# Fitting a nanobody to RNA 2',3'-cyclic phosphodiesterase

This site on RNA 2',3'-cyclic phosphodiesterase posed a mixed chemical problem. Aromatic rings on its strands and loops lay among arginines, histidines and aspartates, so a nanobody had to cover hydrophobic surface without burying charged groups unpartnered.

Target sequence: MSKRLFVSIDLDGLAEAIAAVQDRFEGASGLNVVDPEQAHVTLKFLGDTDPDRLPELTDELTVAVEESGVAPFEARFGGLGAFPSEEYITVVWVGVREGGAAMIDLHDAIEDRTVAMGFDPADHDFTPHVTVARMDHAGGKEQVQTVLREADPSVGPLDVTDVRLTESVLTDEGPEYSTLESFEL

Starting nanobody: EVQLVESGGGLVKPGGSLRLSCAASGFTFSDYIMAWFRQAPGKEREFVSAIFLGGPTDYADSVKGRFTISRDNAKNSLYLQMNSLRAEDTAVYYCAREKGPRGYHDYDPPHYWGQGTLVTVSS

Predicted complex (target, then binder):
């Protein structure tokens, strides 16, 4: 009965702009766009979590957000990138042009507390980003590379006033997200 | 604890072959995209090959046609068959665990790296 969890900043109201970015990749074999209504910045992936841990996790996230010192801020997104690299693409993303420092501060505070609870540490670097598509195979790799090199979209602004603890449930039609808790900034 | 242990490196002459192995533990191996990277002295780590969920593979242009990635999910093992080796293939080769379970993740999980195995191609 575990829940698959992550902590996010959701791009409320920006789905149409995200969909416009996704349209640039139309026809790329093996590339599957995410639901633009579900676009977000992941601050921390927690993974499969025992529901019995949710009260402690909620308490720790409340403290982490407070300790971060981050007040409500404006974010702007733009540019395109790929993880792990342009030569090997598994994730295609839009970057963060404004608000990234605040997102890093939130990540760092959340990371410290969740790792102390026993969740896995994040990778070495946190790069704020919005995932827009994932590669299931590399058939369309060259088309994706061309778009990454040539396009420079802008998305936003977004008024960031909370972070969310989000559950992911994988369905036949892709992941579905629901907010378990919100933490005001 | 995630562990990735590479083996099979060594000294080989140009035109020769080696088979690298990576033993994985601490996670459900079959749920992850697995990859090989390499790092030559004084250079940045570079992509070599990946095997995606369901079996599709990708290769760097420099190794395509010479290297073959494979996996054995029953043995929690990843392999790289390296044929027609050249001096420029000399590097430390790293096994990497990529994407998280179920492929359709709402996050960008970190790589986990092994400690590497040295391949030296020289006369």

All structures and binding outcomes here were computed rather than measured. Numbering is sequential along each chain and follows no antibody scheme. Each round was built on and compared with the parent, the best design up to that point.

## Round 1: E98K and H111M

Predicted affinity for the E98K/H111M variant fell sharply. In the parent's CDR3, E98 lay against target Y88 and H111 grazed target D123. The variant could not be placed reliably, so neither mutation could be singled out, and both were dropped.

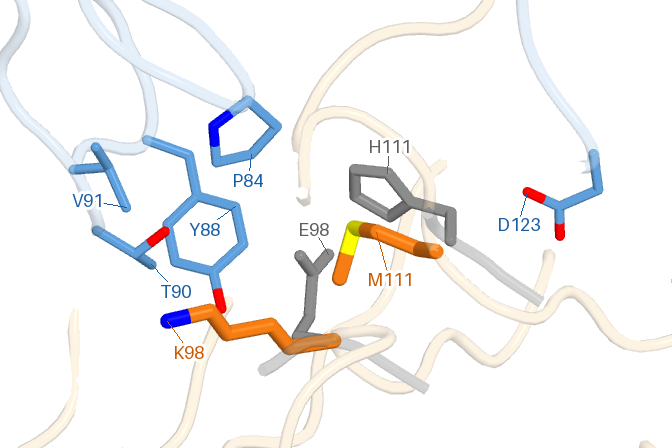
E98K and H111M near target Y88, T90 and D123, with old side chains gray, new ones orange and target residues blue. Throughout, dashed lines are the polar contacts of just the one model drawn; the text goes by what most predictions agree on, which may be fewer bonds.

## Round 2: H105Y

With H105Y, the modelled interaction was essentially unaffected. In CDR3, H105 had made a backbone hydrogen bond to target R134, whereas tyrosine leaned on target R4 and F45. Binder D61 also gained a backbone hydrogen bond to target E87. Gains and losses may have cancelled, and the parent stayed.

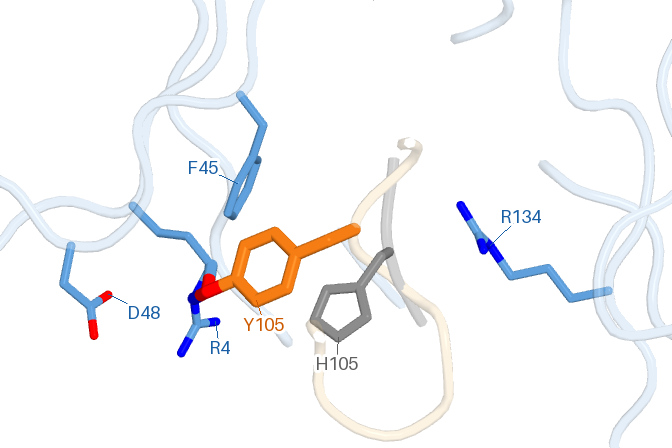
H105Y with target R4, F45 and R134.

## Round 3: H105D and P110G

The binder with H105D and P110G was predicted to outbind the parent by a wide margin. D105 gave up the backbone hydrogen bond and only skimmed target V34, T131, R134 and Y177. Position 110 made no stable contact before or after.

Elsewhere in CDR3, P109 settled on target F83 and K99 on target D123, although binder D108 also approached that like charge. Glycine may have let the loop relax, or aspartate may have suited the surroundings better than a ring. Both mutations were carried forward.

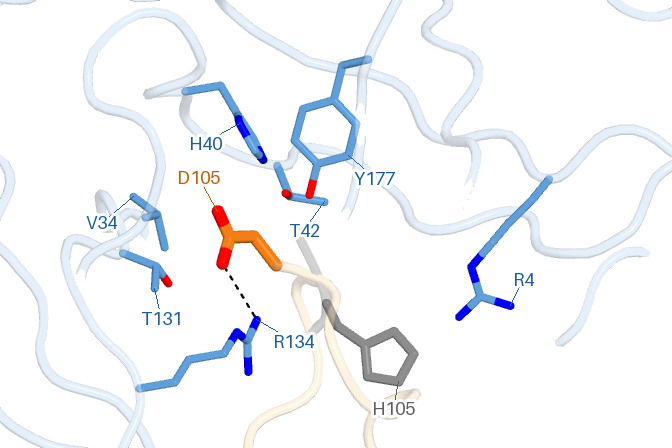
H105D among target V34, T131, R134 and Y177.

## Round 4: L53F and G100T

Grafting L53F and G100T onto the parent improved its predicted grip. In CDR2, F53 kept leucine's light touch on target D136 and also brushed R134. In CDR3, where G100 had lacked a lasting contact, T100 packed against target R134 and made a backbone hydrogen bond to it.

Binder I33 reached target T90, binder E98 and D105 gained hydrogen bonds to target Y88 and Y177 respectively, and binder K99 and D108 left target D123. Threonine had the more direct contacts, but was never tested alone. Both mutations joined the parent.

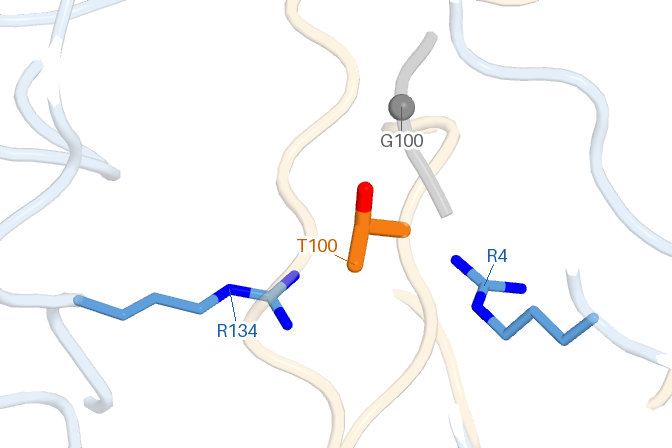
G100T beside target R4 and R134.

## Round 5: F53Y and E98D

With F53Y and E98D in place, the binder roughly matched the parent's predicted affinity. Y53 still skimmed target R134 and D136. The shorter D98 lost the hydrogen bond to target Y88 and hardly reached target T90, which binder F52 also left. That hydrogen bond therefore seemed dispensable. The parent was retained.

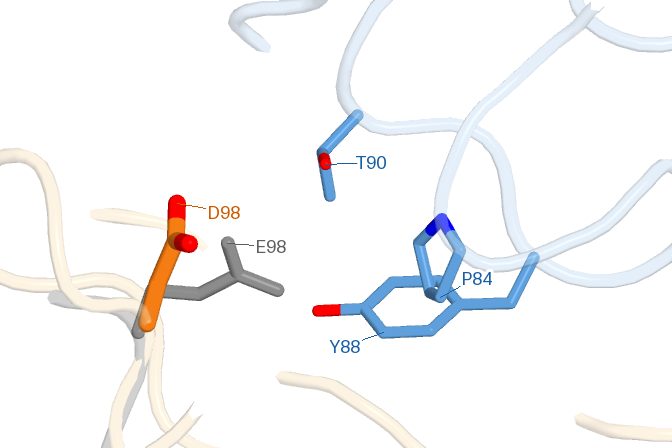
E98D near target P84, Y88 and T90.

## Round 6: A50L

Predicted affinity for the A50L variant went down. Either side chain at this CDR2 position touched target Y88, but with leucine, binder E98 traded its hydrogen bond to that tyrosine for a salt bridge with target R134. Binder D106 also lost target R4. The added bulk probably disturbed the fit around the tyrosine, and alanine stayed.

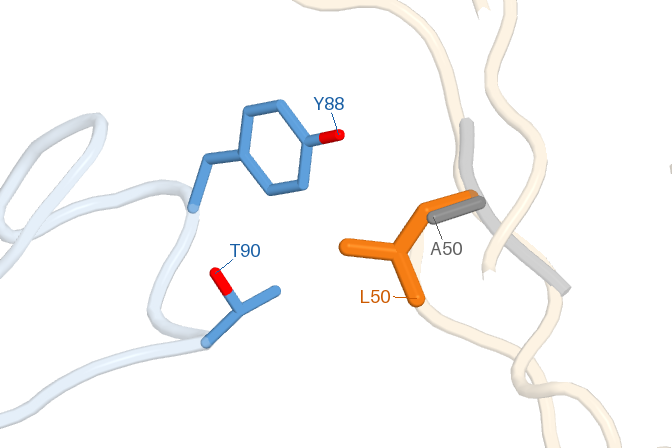
A50L beside target Y88 and T90.

## Round 7: E98I and Y104R

With E98I and Y104R, the computed interaction was strongly disfavoured. I98 still touched target T90 but could not hydrogen-bond to Y88. In CDR3, Y104 had covered target R4, S168 and L170 and made a backbone hydrogen bond to R134, while arginine merely grazed target L170 and P175.

Binder I33, P101 and D105 lost contacts too. Replacing a ring with a cation near target arginines was plausibly costly, though the isoleucine may have contributed. Neither was kept.

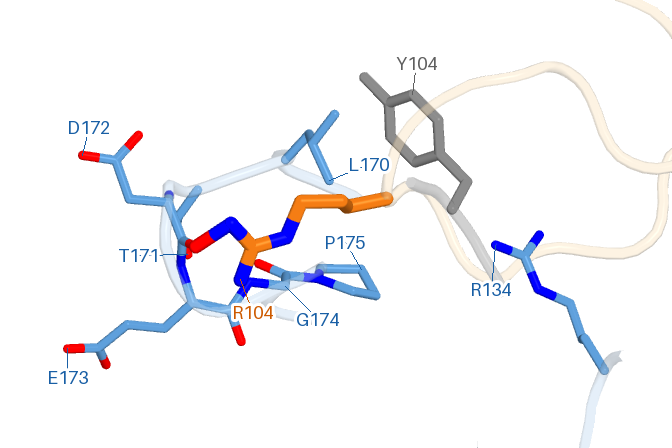
Y104R with target R134, L170 and P175.

## Round 8: G103W

The binder with G103W was predicted to underperform the parent. This CDR3 glycine had only brushed target R134, L170 and P175. Tryptophan spread across target R4, F45, G47, S168 and L170, adding a backbone hydrogen bond to S168, while binder P101 lost target R4. The broader contact did not explain the decline, so perhaps the loop needed glycine's flexibility. The parent stood.

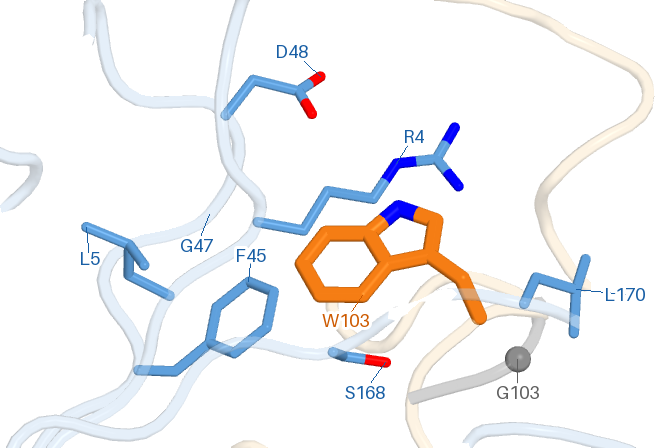
G103W near target R4, F45, S168 and L170, with the old binder superimposed on the new pose.

## Round 9: D105N and Y112I

Adding D105N and Y112I left the parent's predicted grip about the same. N105 still rested on target V34 and P175 but lost the hydrogen bond to Y177, and I112 gave up tyrosine's faint contact with target D120. Negative charge at 105 thus appeared unnecessary. The parent was unchanged.

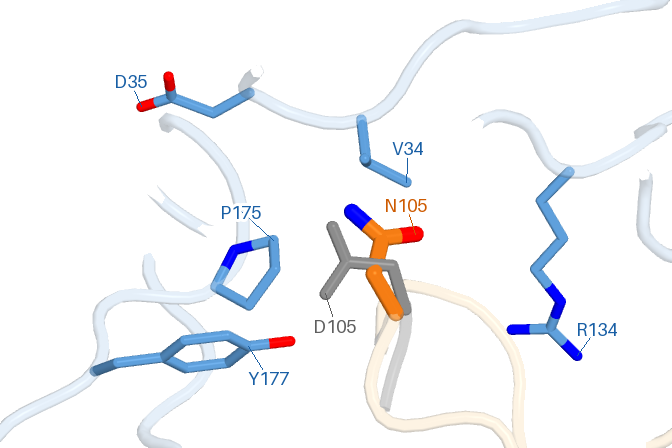
D105N with target V34, P175 and Y177.

## Round 10: F52M and H111P

With F52M and H111P in place, the binder fell below the parent in predicted affinity. In CDR2, F52 had spanned target T90, M135, D136 and H137, while methionine only skimmed M135 and D136. Binder H111 had met target P84 and made a backbone hydrogen bond to D123, whereas proline, which lacks an amide hydrogen, just grazed target H124. Other CDR3 contacts also shifted. Either mutation could have been responsible, and both were discarded.

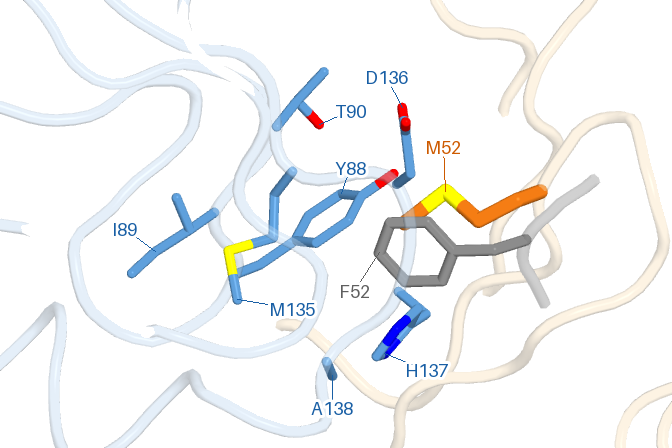
F52M beside target T90, M135, D136 and H137.

## Round 11: E98N and P109I

Predicted affinity for the E98N/P109I variant stayed about level. N98 kept the hydrogen bond to target Y88 without a charge, and I109 added target H129 to proline's partners, F83 and H124. Binder D108 gained hydrogen bonds to target H129 and T131, but lost packing on target T90 and R4 may have offset them. The parent remained.

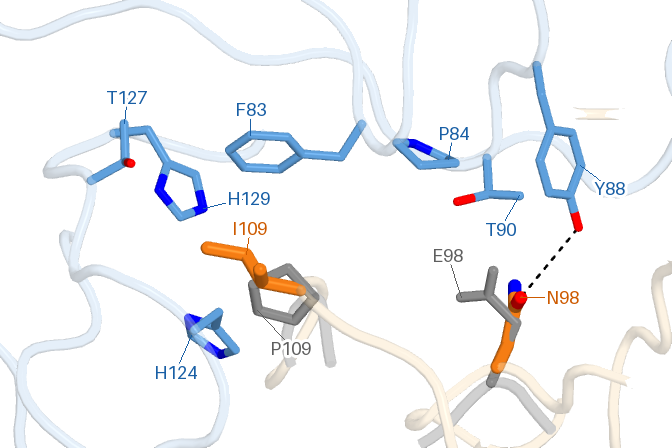
E98N and P109I with target F83, Y88, H124 and H129.

## Round 12: I33W and P101L

With I33W and P101L, the modelled interaction was heavily disfavoured. In CDR1, W33 extended beyond target T90 to M135 and D136, apparently displacing binder F52 from target T90 and M135. Binder D58 stopped packing against target K141.

In CDR3, P101 had rested on target R4 with a backbone hydrogen bond to R134, but leucine found no stable partner. Both changes could have hurt, and neither was retained.

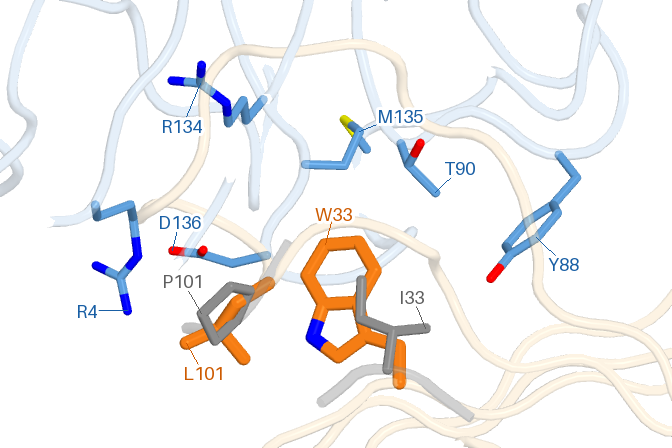
I33W and P101L with target R4, T90, R134 and M135.

## Round 13: A35G and P101D

The binder with A35G and P101D was expected to underperform the parent. Glycine removed the CDR1 methyl group that had touched target Y88. D101 replaced proline's contacts with a salt bridge to target R4, while binder D106 left that arginine to hydrogen-bond with target H129 and T131. The new polar contacts seemingly failed to repay the lost packing, and the pair was dropped.

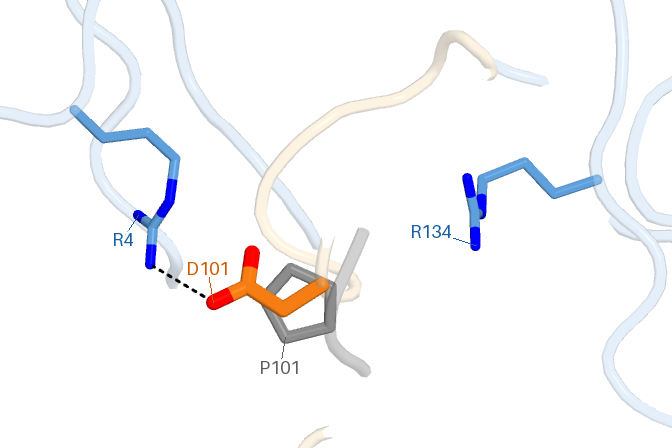
P101D near target R4 and R134.

## Round 14: T57P

Grafting T57P onto the parent tightened its predicted grip. This CDR2 position only brushed target A138 before and after. Its neighbour P56, however, gained a main-chain hydrogen bond with the backbone of target A138 and packed against G139. Proline restricts backbone rotation, so it may have held CDR2 in a shape that fitted the target loop. T57P was kept.

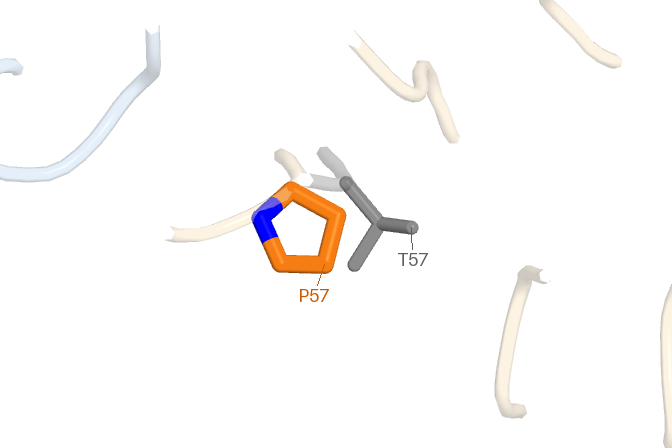
T57P, with no target residue close enough to be drawn.

## Round 15: I33W and E98L

With I33W and E98L in place, the binder was predicted to underperform the parent. W33 added target Y88, M135 and D136 to isoleucine's contact with T90, and binder F52 again lost target M135. L98 surrendered the hydrogen bond to target Y88 and scarcely reached T90. Binder Y107 and H111 gained hydrogen bonds, but crowding at 33 or lost polarity at 98 may have outweighed them. The parent stayed.

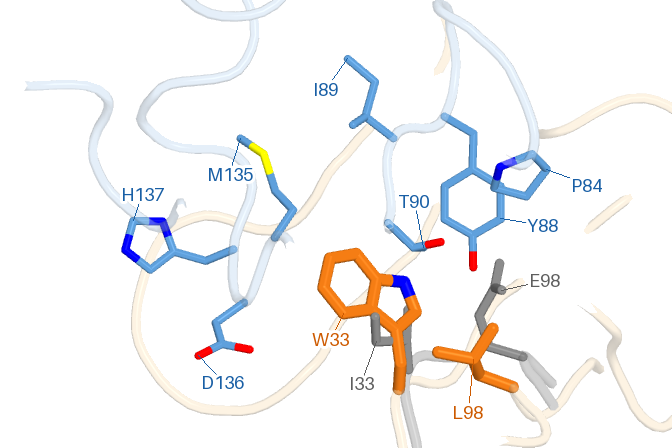
I33W and E98L with target Y88, T90, M135 and D136.

## The best design and what this target wants

The round 14 design ranked highest, carrying L53F, T57P, G100T, H105D and P110G. Its interface was confidently modelled, and its predicted binding far exceeded the starting nanobody's.

Final sequence: EVQLVESGGGLVKPGGSLRLSCAASGFTFSDYIMAWFRQAPGKEREFVSAIFFGGPPDYADSVKGRFTISRDNAKNSLYLQMNSLRAEDTAVYYCAREKTPRGYDDYDPGHYWGQGTLVTVSS

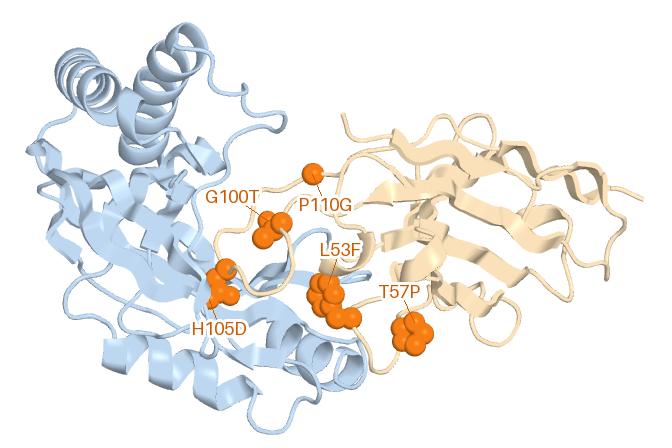
The final complex, with the target pale blue, the binder pale orange and side chains that differ from the start as orange spheres.

The predictions favoured surrounding target Y88 with the binder's framework rings F37 and F47 and small residues at 35 and 50. In CDR2, they favoured an aromatic F52 and prolines at 56 and 57 along target residues 135 to 139, with binder D58 pairing with target K141.

In CDR3, the preferred design set P101, Y104 and D106 against target R4, Y107 and P109 against target F83, and H111 against target P84. Binder positions 98 and 105 each accepted an acid or an amide, suggesting that polarity mattered more than charge. F53, T100 and G110 were worth keeping, though each arrived with another mutation.

The predictions argued against bulk at binder positions 50 and 103. Less certainly, because the mutations were paired, they disfavoured tryptophan at 33, lysine or aliphatic residues at 98, and replacing A35, F52, P101, Y104 or H111. Overall, they appeared to reward well-fitted loops more than large side chains that simply touched more of the target.